The target is a bacterial DUF2283 domain-containing protein.

Target sequence: MTIEYSKEADAIYVYFKEEFVAKSKEIEDGVVIDFDEKGQLIGIEVLDVSQRFSLSDIVNVNIENLPVEAVSK

Starting antibody Fv, with heavy (HC) and light (LC) chains each numbered sequentially: VH: EVQLLESGGGLVQPGGSLRLSCAVSGITFSKYWMNWVRQAPGKGLEWIGIIYSDGTTYYATWAKGRFTISRDNSKNTVYLQMNSLRAEDTAVYYCARIDNFGGFRRLIDLWGQGTLVTVSS VL: DIQMTQSPSSVSASVGDRVTITCQSSPSISSIFLSWYQQKPGKAPKLLIYEASKLQSGVPSRFSGSGSGTDFTLTISSLQPEDFATYYCGGYDFRNRGYTFGGGTKVEIK

The two are predicted to dock like this:
């Protein structure tokens, strides 16, 4: 999973997998969901991030309840 | 090797119609988004519109109602239907590929050779 | 809609010169959607720079891009004879799902 913040666009993109975007749907103003050709989610983009969140609320990423086998090294 | 090949340009009278084709080879065409862009003689690039892999289209405001983009994935071809042509529509017309792999790429990365459309009495 | 203004409209320079071309967007655009294209006479445009500053594969390192927000720059650090061309900035307007291009800058070699 990749999270990209663009200060210039005031936007966040959350990217779950590398795939061709077949369809994009704006579910509300400034919130877009990207799907592959099978209709599976591949990414989410949020515009006007500074108007929606404080930056301190979004700079920390916590992944809770991560499966043990996924982090075993 | 990826190739984009426009065809269908030529001389047409004002008020006439013309359909341009862009044949695409060397890629899985059905996965890519495609654009049409034009360039009047001695002028800059002007975006016309885009067609997504699912057939959804968006157009420049000036092109809405007169120009229609479509695609036939079985023929690896994208089309530009132009109606009610005017002298100011005289231009080289390019098809152009968008790299839509990954969520943030929206890049025109490949252009065809172009086809000339001349609208003249 | 995003408007892009390029300057200068043309520049005449010698081989070896540093050439700077600017592109100004109104409103601002994310650098991830800003690109630069080279077009030689009678040819189609060719991608040079994407995401404002990243070189496309096969593009010489004398080309560089920079900028963010409203002001973007293409620089040719040492102009070569094959760089005689017209240069365009281009931008994807994610909100309107469309593209726009700058008016172009013609680079002529003295």
């Amino acid at each position: 999973m990749t999270i990209e913040y663009s200060k210039e666009a005031d936007a966040i993109y959350v990217y779950f997998k590398e795939e061709f975007v077949a369809k994009s749907k704006e579910i509300e103003d400034g919130v877009v969901i990207d799907f592959d050709e099978k209709g599976q989610l591949i990414g989410i983009e949020v515009l006007d991030v500074s108007q929606r969140f404080s930056l301190s609320d979004i700079v920390n990423v916590n992944i809770e309840n991560l499966p043990v086998e996924a982090v075993s090294k | 090797e990826v190739q984009l090949l426009e065809s269908g340009g030529g001389l047409v009278q004002p008020g006439g119609s013309l359909r341009l084709s862009c044949a695409v080879s060397g890629i899985t065409f059905s996965k890519y988004w495609m654009n049409w862009v034009r360039q009047a003689p001695g002028k800059g690039l002007e975006w016309i519109g885009i067609i997504y892999s699912d057939g959804t289209t968006y157009y420049a405001t000036w092109a809405k109602g007169r120009f229609t983009i479509s695609r036939d994935n079985s023929k690896n071809t994208v089309y530009l239907q132009m109606n009610s042509l005017r002298a100011e529509d005289t231009a080289v017309y390019y098809c152009a590929r968008i790299d839509n792999f990954g969520g943030f790429r929206r890049l025109i990365d490949l252009w065809g050779q172009g086809t000339l459309v001349t609208v003249s009495s | 809609d995003i408007q892009m203004t390029q300057s200068p409209s043309s520049v005449s320079a010698s081989v070896g010169d540093r050439v700077t071309i600017t592109c100004q967007s109104s409103p601002s655009i994310s650098s991830i959607f800003l690109s630069w294209y080279q077009q030689k006479p009678g040819k189609a445009p060719k991608l040079l720079i994407y995401e404002a500053s990243k070189l496309q594969s096969g593009v010489p390192s004398r080309f560089s891009g920079s900028g963010s927000g409203t002001d973007f720059t293409l620089t040719i650090s040492s102009l070569q004879p094959e760089d005689f061309a017209t240069y365009y900035c281009g931008g994807y307007d994610f909100r309107n799902r469309g593209y726009t291009f700058g008016g172009g800058t013609k680079v002529e070699i003295k």

Every structure here is computed, and every gain or loss in binding is a prediction rather than a measurement.

## Trial 1

Problem: What does HC K31R + F101I do to the starting design?

Solution: The pair is predicted to be harmful. It keeps the positive charge in CDR-H1 and removes an aromatic ring from CDR-H3. Neither design docks reliably, so contacts cannot explain the loss.

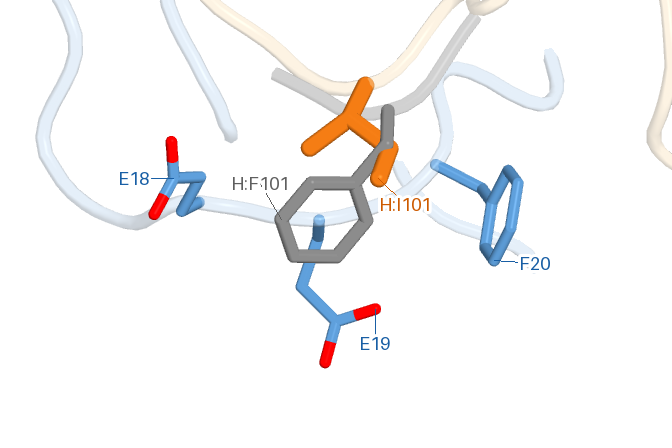
HC F101I near target E18, E19 and F20, with the old side chain gray, the new one orange and target residues blue. Dashes in these pictures mark polar contacts in a single prediction; a bond that most other predictions lack is treated as absent in the text.

## Trial 2

Problem: How does LC S30V, in CDR-L1, fare?

Solution: It is predicted to be harmless, with no gain. Valine replaces a hydroxyl with branched hydrocarbon, but the antibody's placement remains uncertain. The starting design stays the running best.

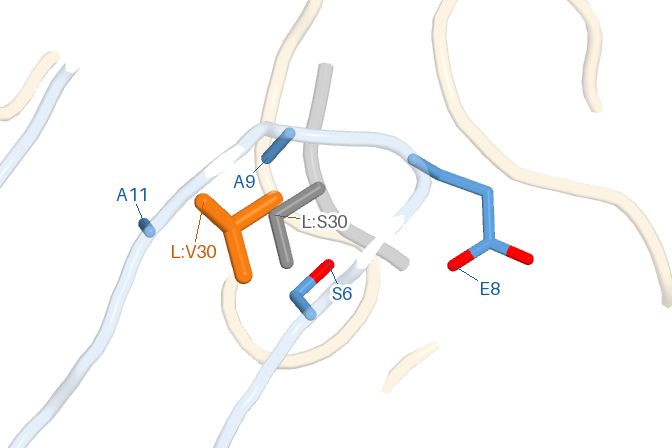
LC S30V near target S6, E8, A9 and A11.

## Trial 3

Problem: What follows from HC D54Q + G102F?

Solution: Predicted binding hardly moves. CDR-H2 loses a negative charge and CDR-H3 gains a ring, still without a dependable pose. Neither change is kept.

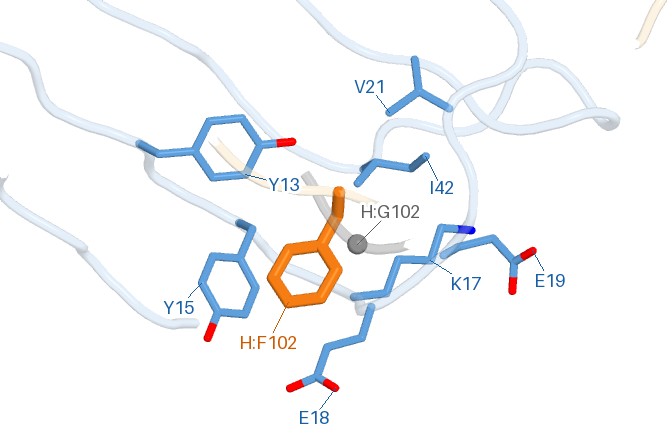
HC G102F near target Y13, Y15, E19 and I42.

## Trial 4

Problem: What happens with HC W33G + G103M?

Solution: Together they are predicted to be harmful. CDR-H1 loses a large ring and CDR-H3 loses a flexible glycine. Either could matter, and there is no trustworthy pose to decide between them.

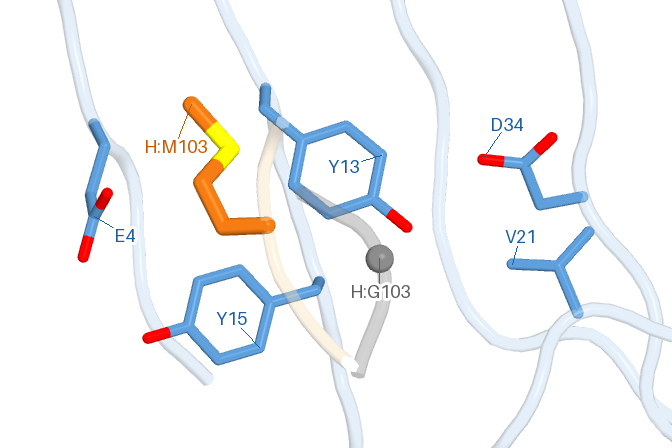
HC G103M near target E4, Y13 and Y15.

## Trial 5

Problem: What is the effect of HC W33M + S53F?

Solution: The prediction is neutral. Contacts can now be read: HC M33 rests on target V21, and HC F53 lies against target A22 and E37. This packing brings no advantage, so the starting design stays.

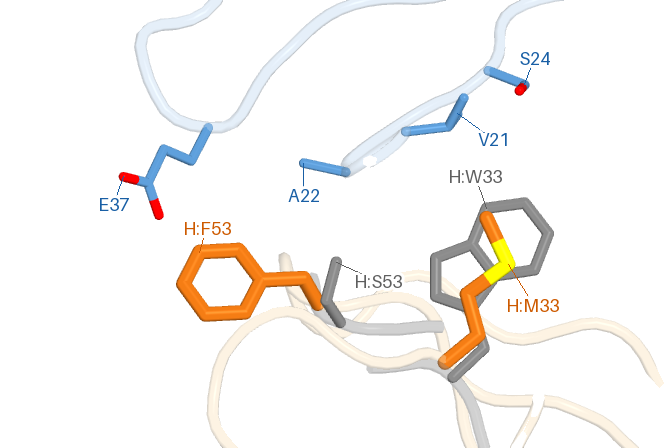
HC W33M + S53F near target V21, A22 and E37.

## Trial 6

Problem: How does HC G102T + LC S30A compare?

Solution: This combination is predicted to be helpful and becomes the running best. A defined pose replaces the uncertain one. HC T102 packs against target Y13, Y15 and I42 and hydrogen-bonds to the backbone of target K17 and E19. LC A30 sits against target A9, in a helix.

Threonine plausibly suits a site where hydrophobic strand residues meet exposed loop backbone, since it offers both a methyl and a hydroxyl. Still, neither change is tested alone, so the credit belongs to the pair.

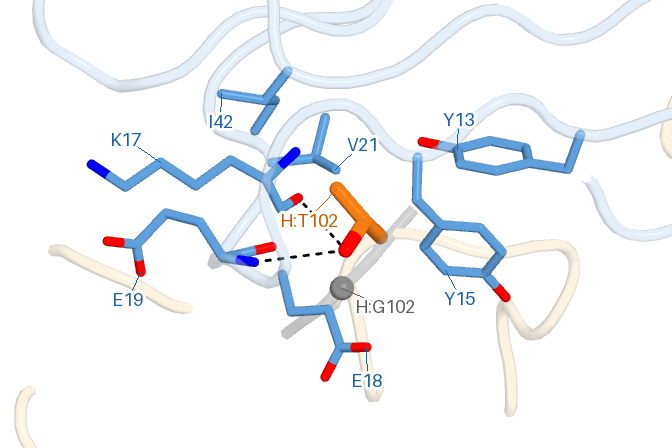
HC G102T near target Y13, Y15, K17, E19 and I42.

## Trial 7

Problem: What does HC L107R + LC F94L do?

Solution: The pair is predicted to be helpful, and both changes carry forward. LC 94, in CDR-L3, touches target L47 as either phenylalanine or leucine. HC 107, in CDR-H3, has no lasting target contact before or after. Nearby, the backbone of HC F104 gains a hydrogen bond to target E4, while HC T102 leaves target Y13. Added positive charge may suit this acidic target, but the two contributions cannot be separated.

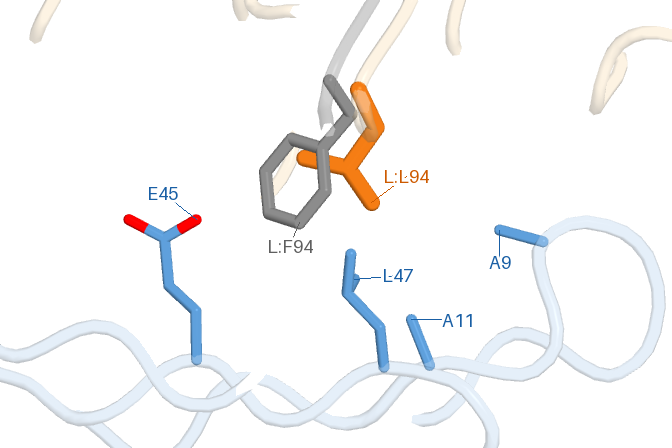
LC F94L near target E45 and L47.

## Trial 8

Problem: What comes of HC S53G, in CDR-H2?

Solution: A harmful effect is predicted. Serine packs against target A22, which glycine only grazes. HC T102 regains target Y13, but the design still falls behind. Position 53 seems to need a side chain to maintain its contact.

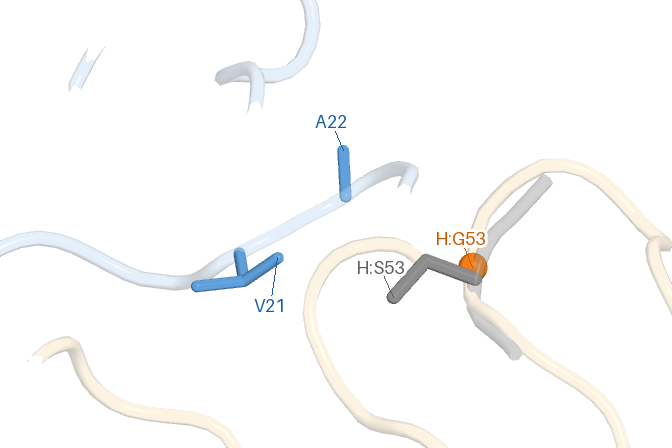
HC S53G near target V21 and A22.

## Trial 9

Problem: How does HC F104W, in CDR-H3, fare?

Solution: It is predicted to be harmless but no better, and is not kept. Both rings cover target strand residues E4, A11, I12 and Y13. Tryptophan adds a hydrogen bond to target E45, while the backbone bond to target E4 and the contact between HC T102 and target I42 disappear. These effects may cancel.

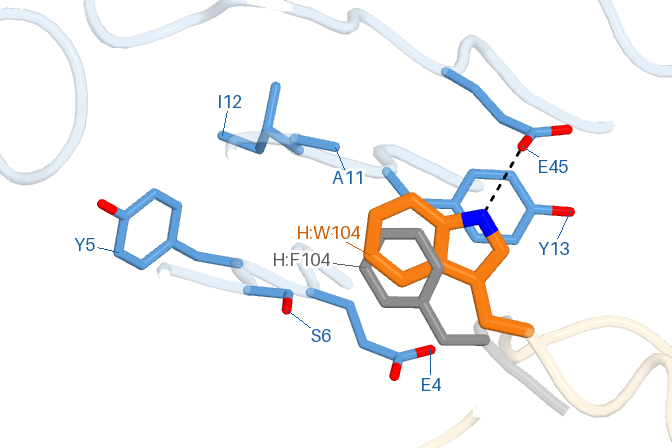
HC F104W near target E4, A11, I12, Y13 and E45.

## Trial 10

Problem: What happens with LC A30L?

Solution: The change is predicted to be harmful. Alanine nestles against target E8 and A9, whereas leucine ends up at target L47. LC S31 loses its hydrogen bonds to target E8, and HC S53 loses target A22. Leucine is probably too large to sit beside the helix in this pose.

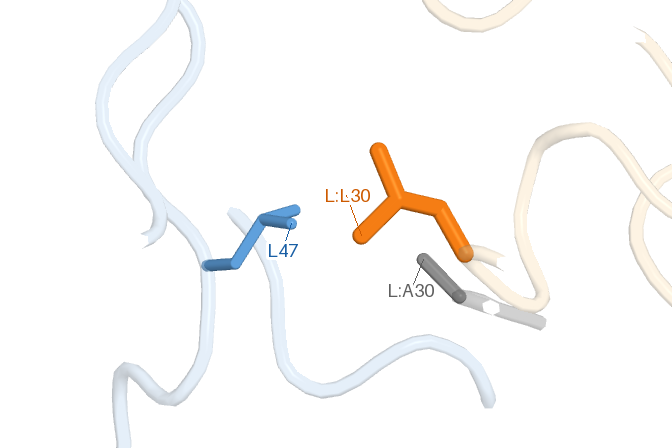
LC A30L near target L47, with the old binder laid onto the new pose.

## Trial 11

Problem: What is the effect of HC G103Y?

Solution: It is predicted to be very harmful. Glycine only brushes target E4, Y13 and Y15, while tyrosine packs against them and hydrogen-bonds to E4. However, neighboring HC T102 loses target Y15 and its hydrogen bonds to the backbone of target K17 and E19. The ring apparently displaces a valuable anchor, and even a new salt bridge from LC R95 to target E26 does not compensate.

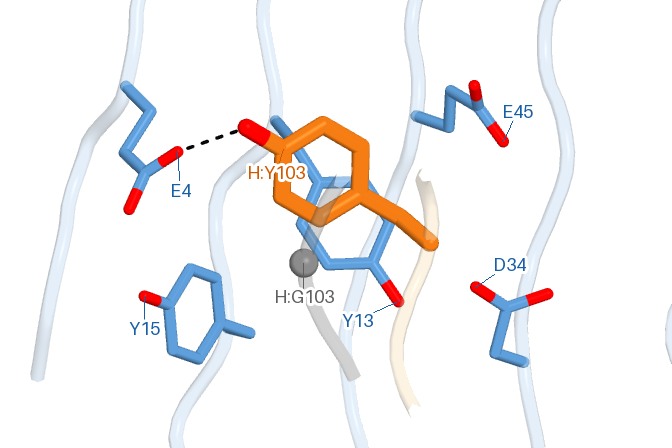
HC G103Y near target E4, Y13 and Y15.

## Trial 12

Problem: What does HC D99N, in CDR-H3, do?

Solution: The prediction is that it is helpful, making this the running best. Neither side chain keeps contact with the target, so the effect looks indirect. HC D54 gains a backbone-to-backbone hydrogen bond with target A22, and HC T102 recovers target Y13. Target E4 trades its bond to the HC F104 backbone for a salt bridge with HC R105. Removing a negative charge may settle the loop or ease repulsion from the acidic target.

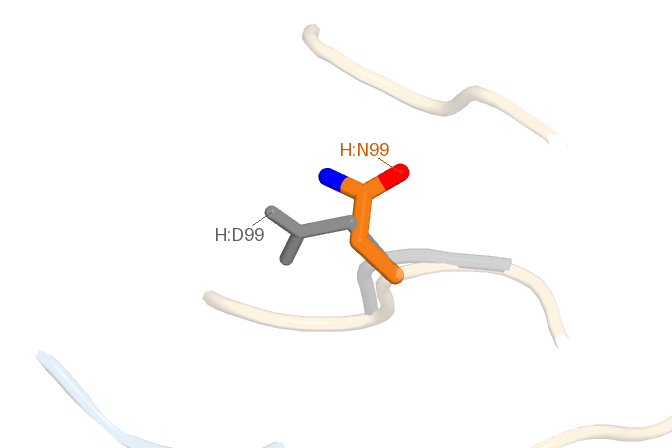
HC D99N, with no target residue close enough to be drawn.

## Trial 13

Problem: How does LC A30Q compare?

Solution: Glutamine here is predicted to be strongly harmful. Like leucine, it leaves target E8 and A9 for L47. The pose shifts, pulling HC S53 and D54 off target A22 and K23, although HC R106 gains a salt bridge to target D34. Since a polar and a greasy side chain both lose the helix, size is the likely cause.

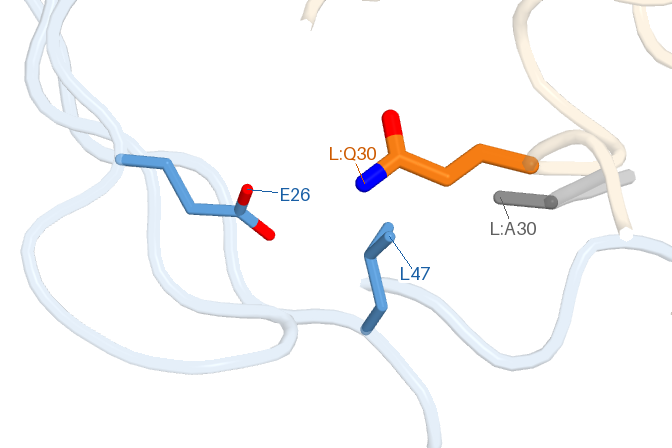
LC A30Q near target E26 and L47, with the old binder laid onto the new pose.

## Trial 14

Problem: What follows from HC Y32G + LC I32M?

Solution: These changes are predicted to be harmful together. In CDR-H1, glycine gives up the tyrosine's packing against target F20. In CDR-L1, isoleucine skims target S6, and methionine merely skims S6 and E8. LC F33 also loses target A9. Lost packing at either site could be responsible.

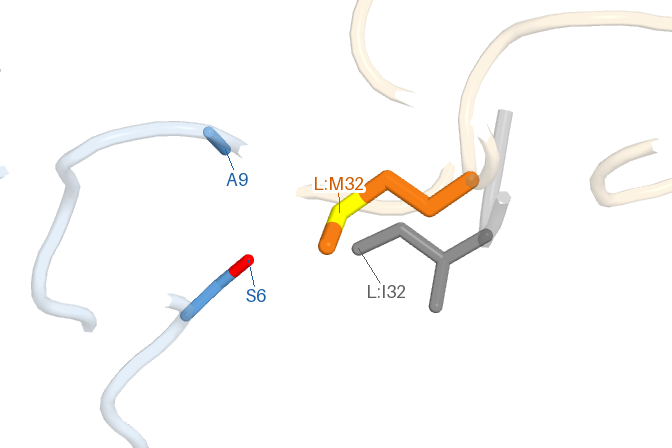
LC I32M near target S6 and A9.

## Trial 15

Problem: What happens with HC S53G + F104W?

Solution: The combination is predicted to be harmful. Glycine again loosens the contact with target A22. Tryptophan keeps the phenylalanine's contacts and adds target Y5, and the HC G103 backbone bonds to target Y13, but LC F33 loses target A9. The earlier single changes point to S53G as the likelier cause.

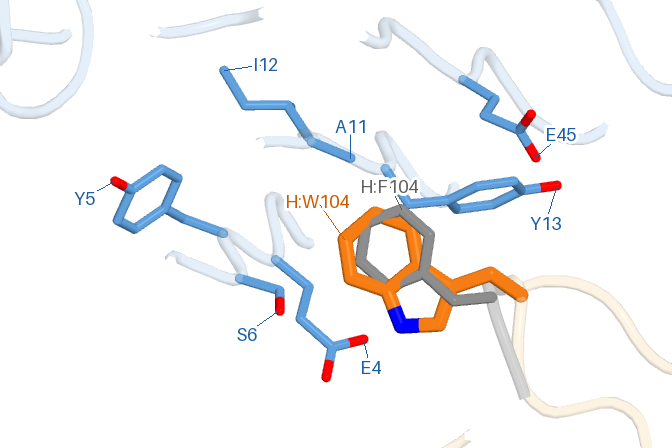
HC F104W near target E4, Y5, S6, A11, I12 and Y13.

## The final design

The overall best comes from trial 12 and carries HC D99N + G102T + L107R and LC S30A + F94L. It is predicted to bind far better than the start, with moderate confidence in the modelled interface.

Final sequence: VH: EVQLLESGGGLVQPGGSLRLSCAVSGITFSKYWMNWVRQAPGKGLEWIGIIYSDGTTYYATWAKGRFTISRDNSKNTVYLQMNSLRAEDTAVYYCARINNFTGFRRRIDLWGQGTLVTVSS VL: DIQMTQSPSSVSASVGDRVTITCQSSPSIASIFLSWYQQKPGKAPKLLIYEASKLQSGVPSRFSGSGSGTDFTLTISSLQPEDFATYYCGGYDLRNRGYTFGGGTKVEIK

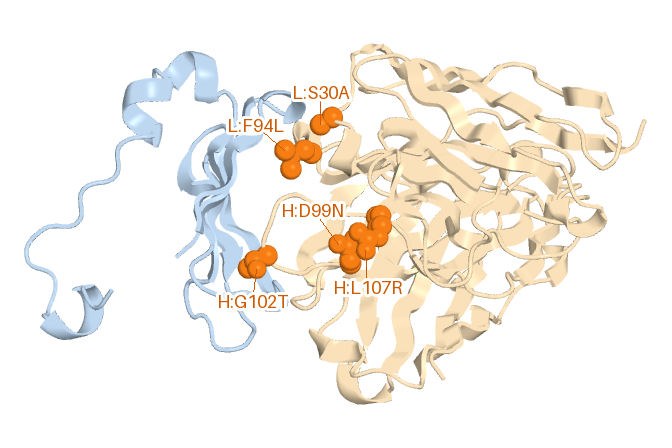
The final complex, with the target pale blue, the binder pale orange and the changed side chains as orange spheres.

## What this target wants

The predictions favor a CDR-H3 that combines backbone hydrogen bonds with close packing. HC N100 and T102 bond to the target loop at K17, E19 and V21, with small, polar threonine also touching the neighboring strands. HC 103 does best as glycine, and HC 104 accepts either phenylalanine or tryptophan over target A11 to Y13.

Around this core, the favored design has aromatic HC Y32 and F101 against target F20, HC W33 on target V21, and HC S53 and D54 at target A22. Small LC A30 and hydrogen-bonding LC S31 meet the target helix, while hydrophobic LC L94 covers target L47.

Positive side chains appear to suit the target's acids: HC K31 pairs with E37, HC R105 with E4, LC R95 with D48 and LC R97 with E45. Neutral asparagine is preferred to aspartate at HC 99.

The predictions argue against long side chains at LC 30, bulk at HC 103 and glycine at HC 53. Added contacts tend not to pay when they displace existing anchors.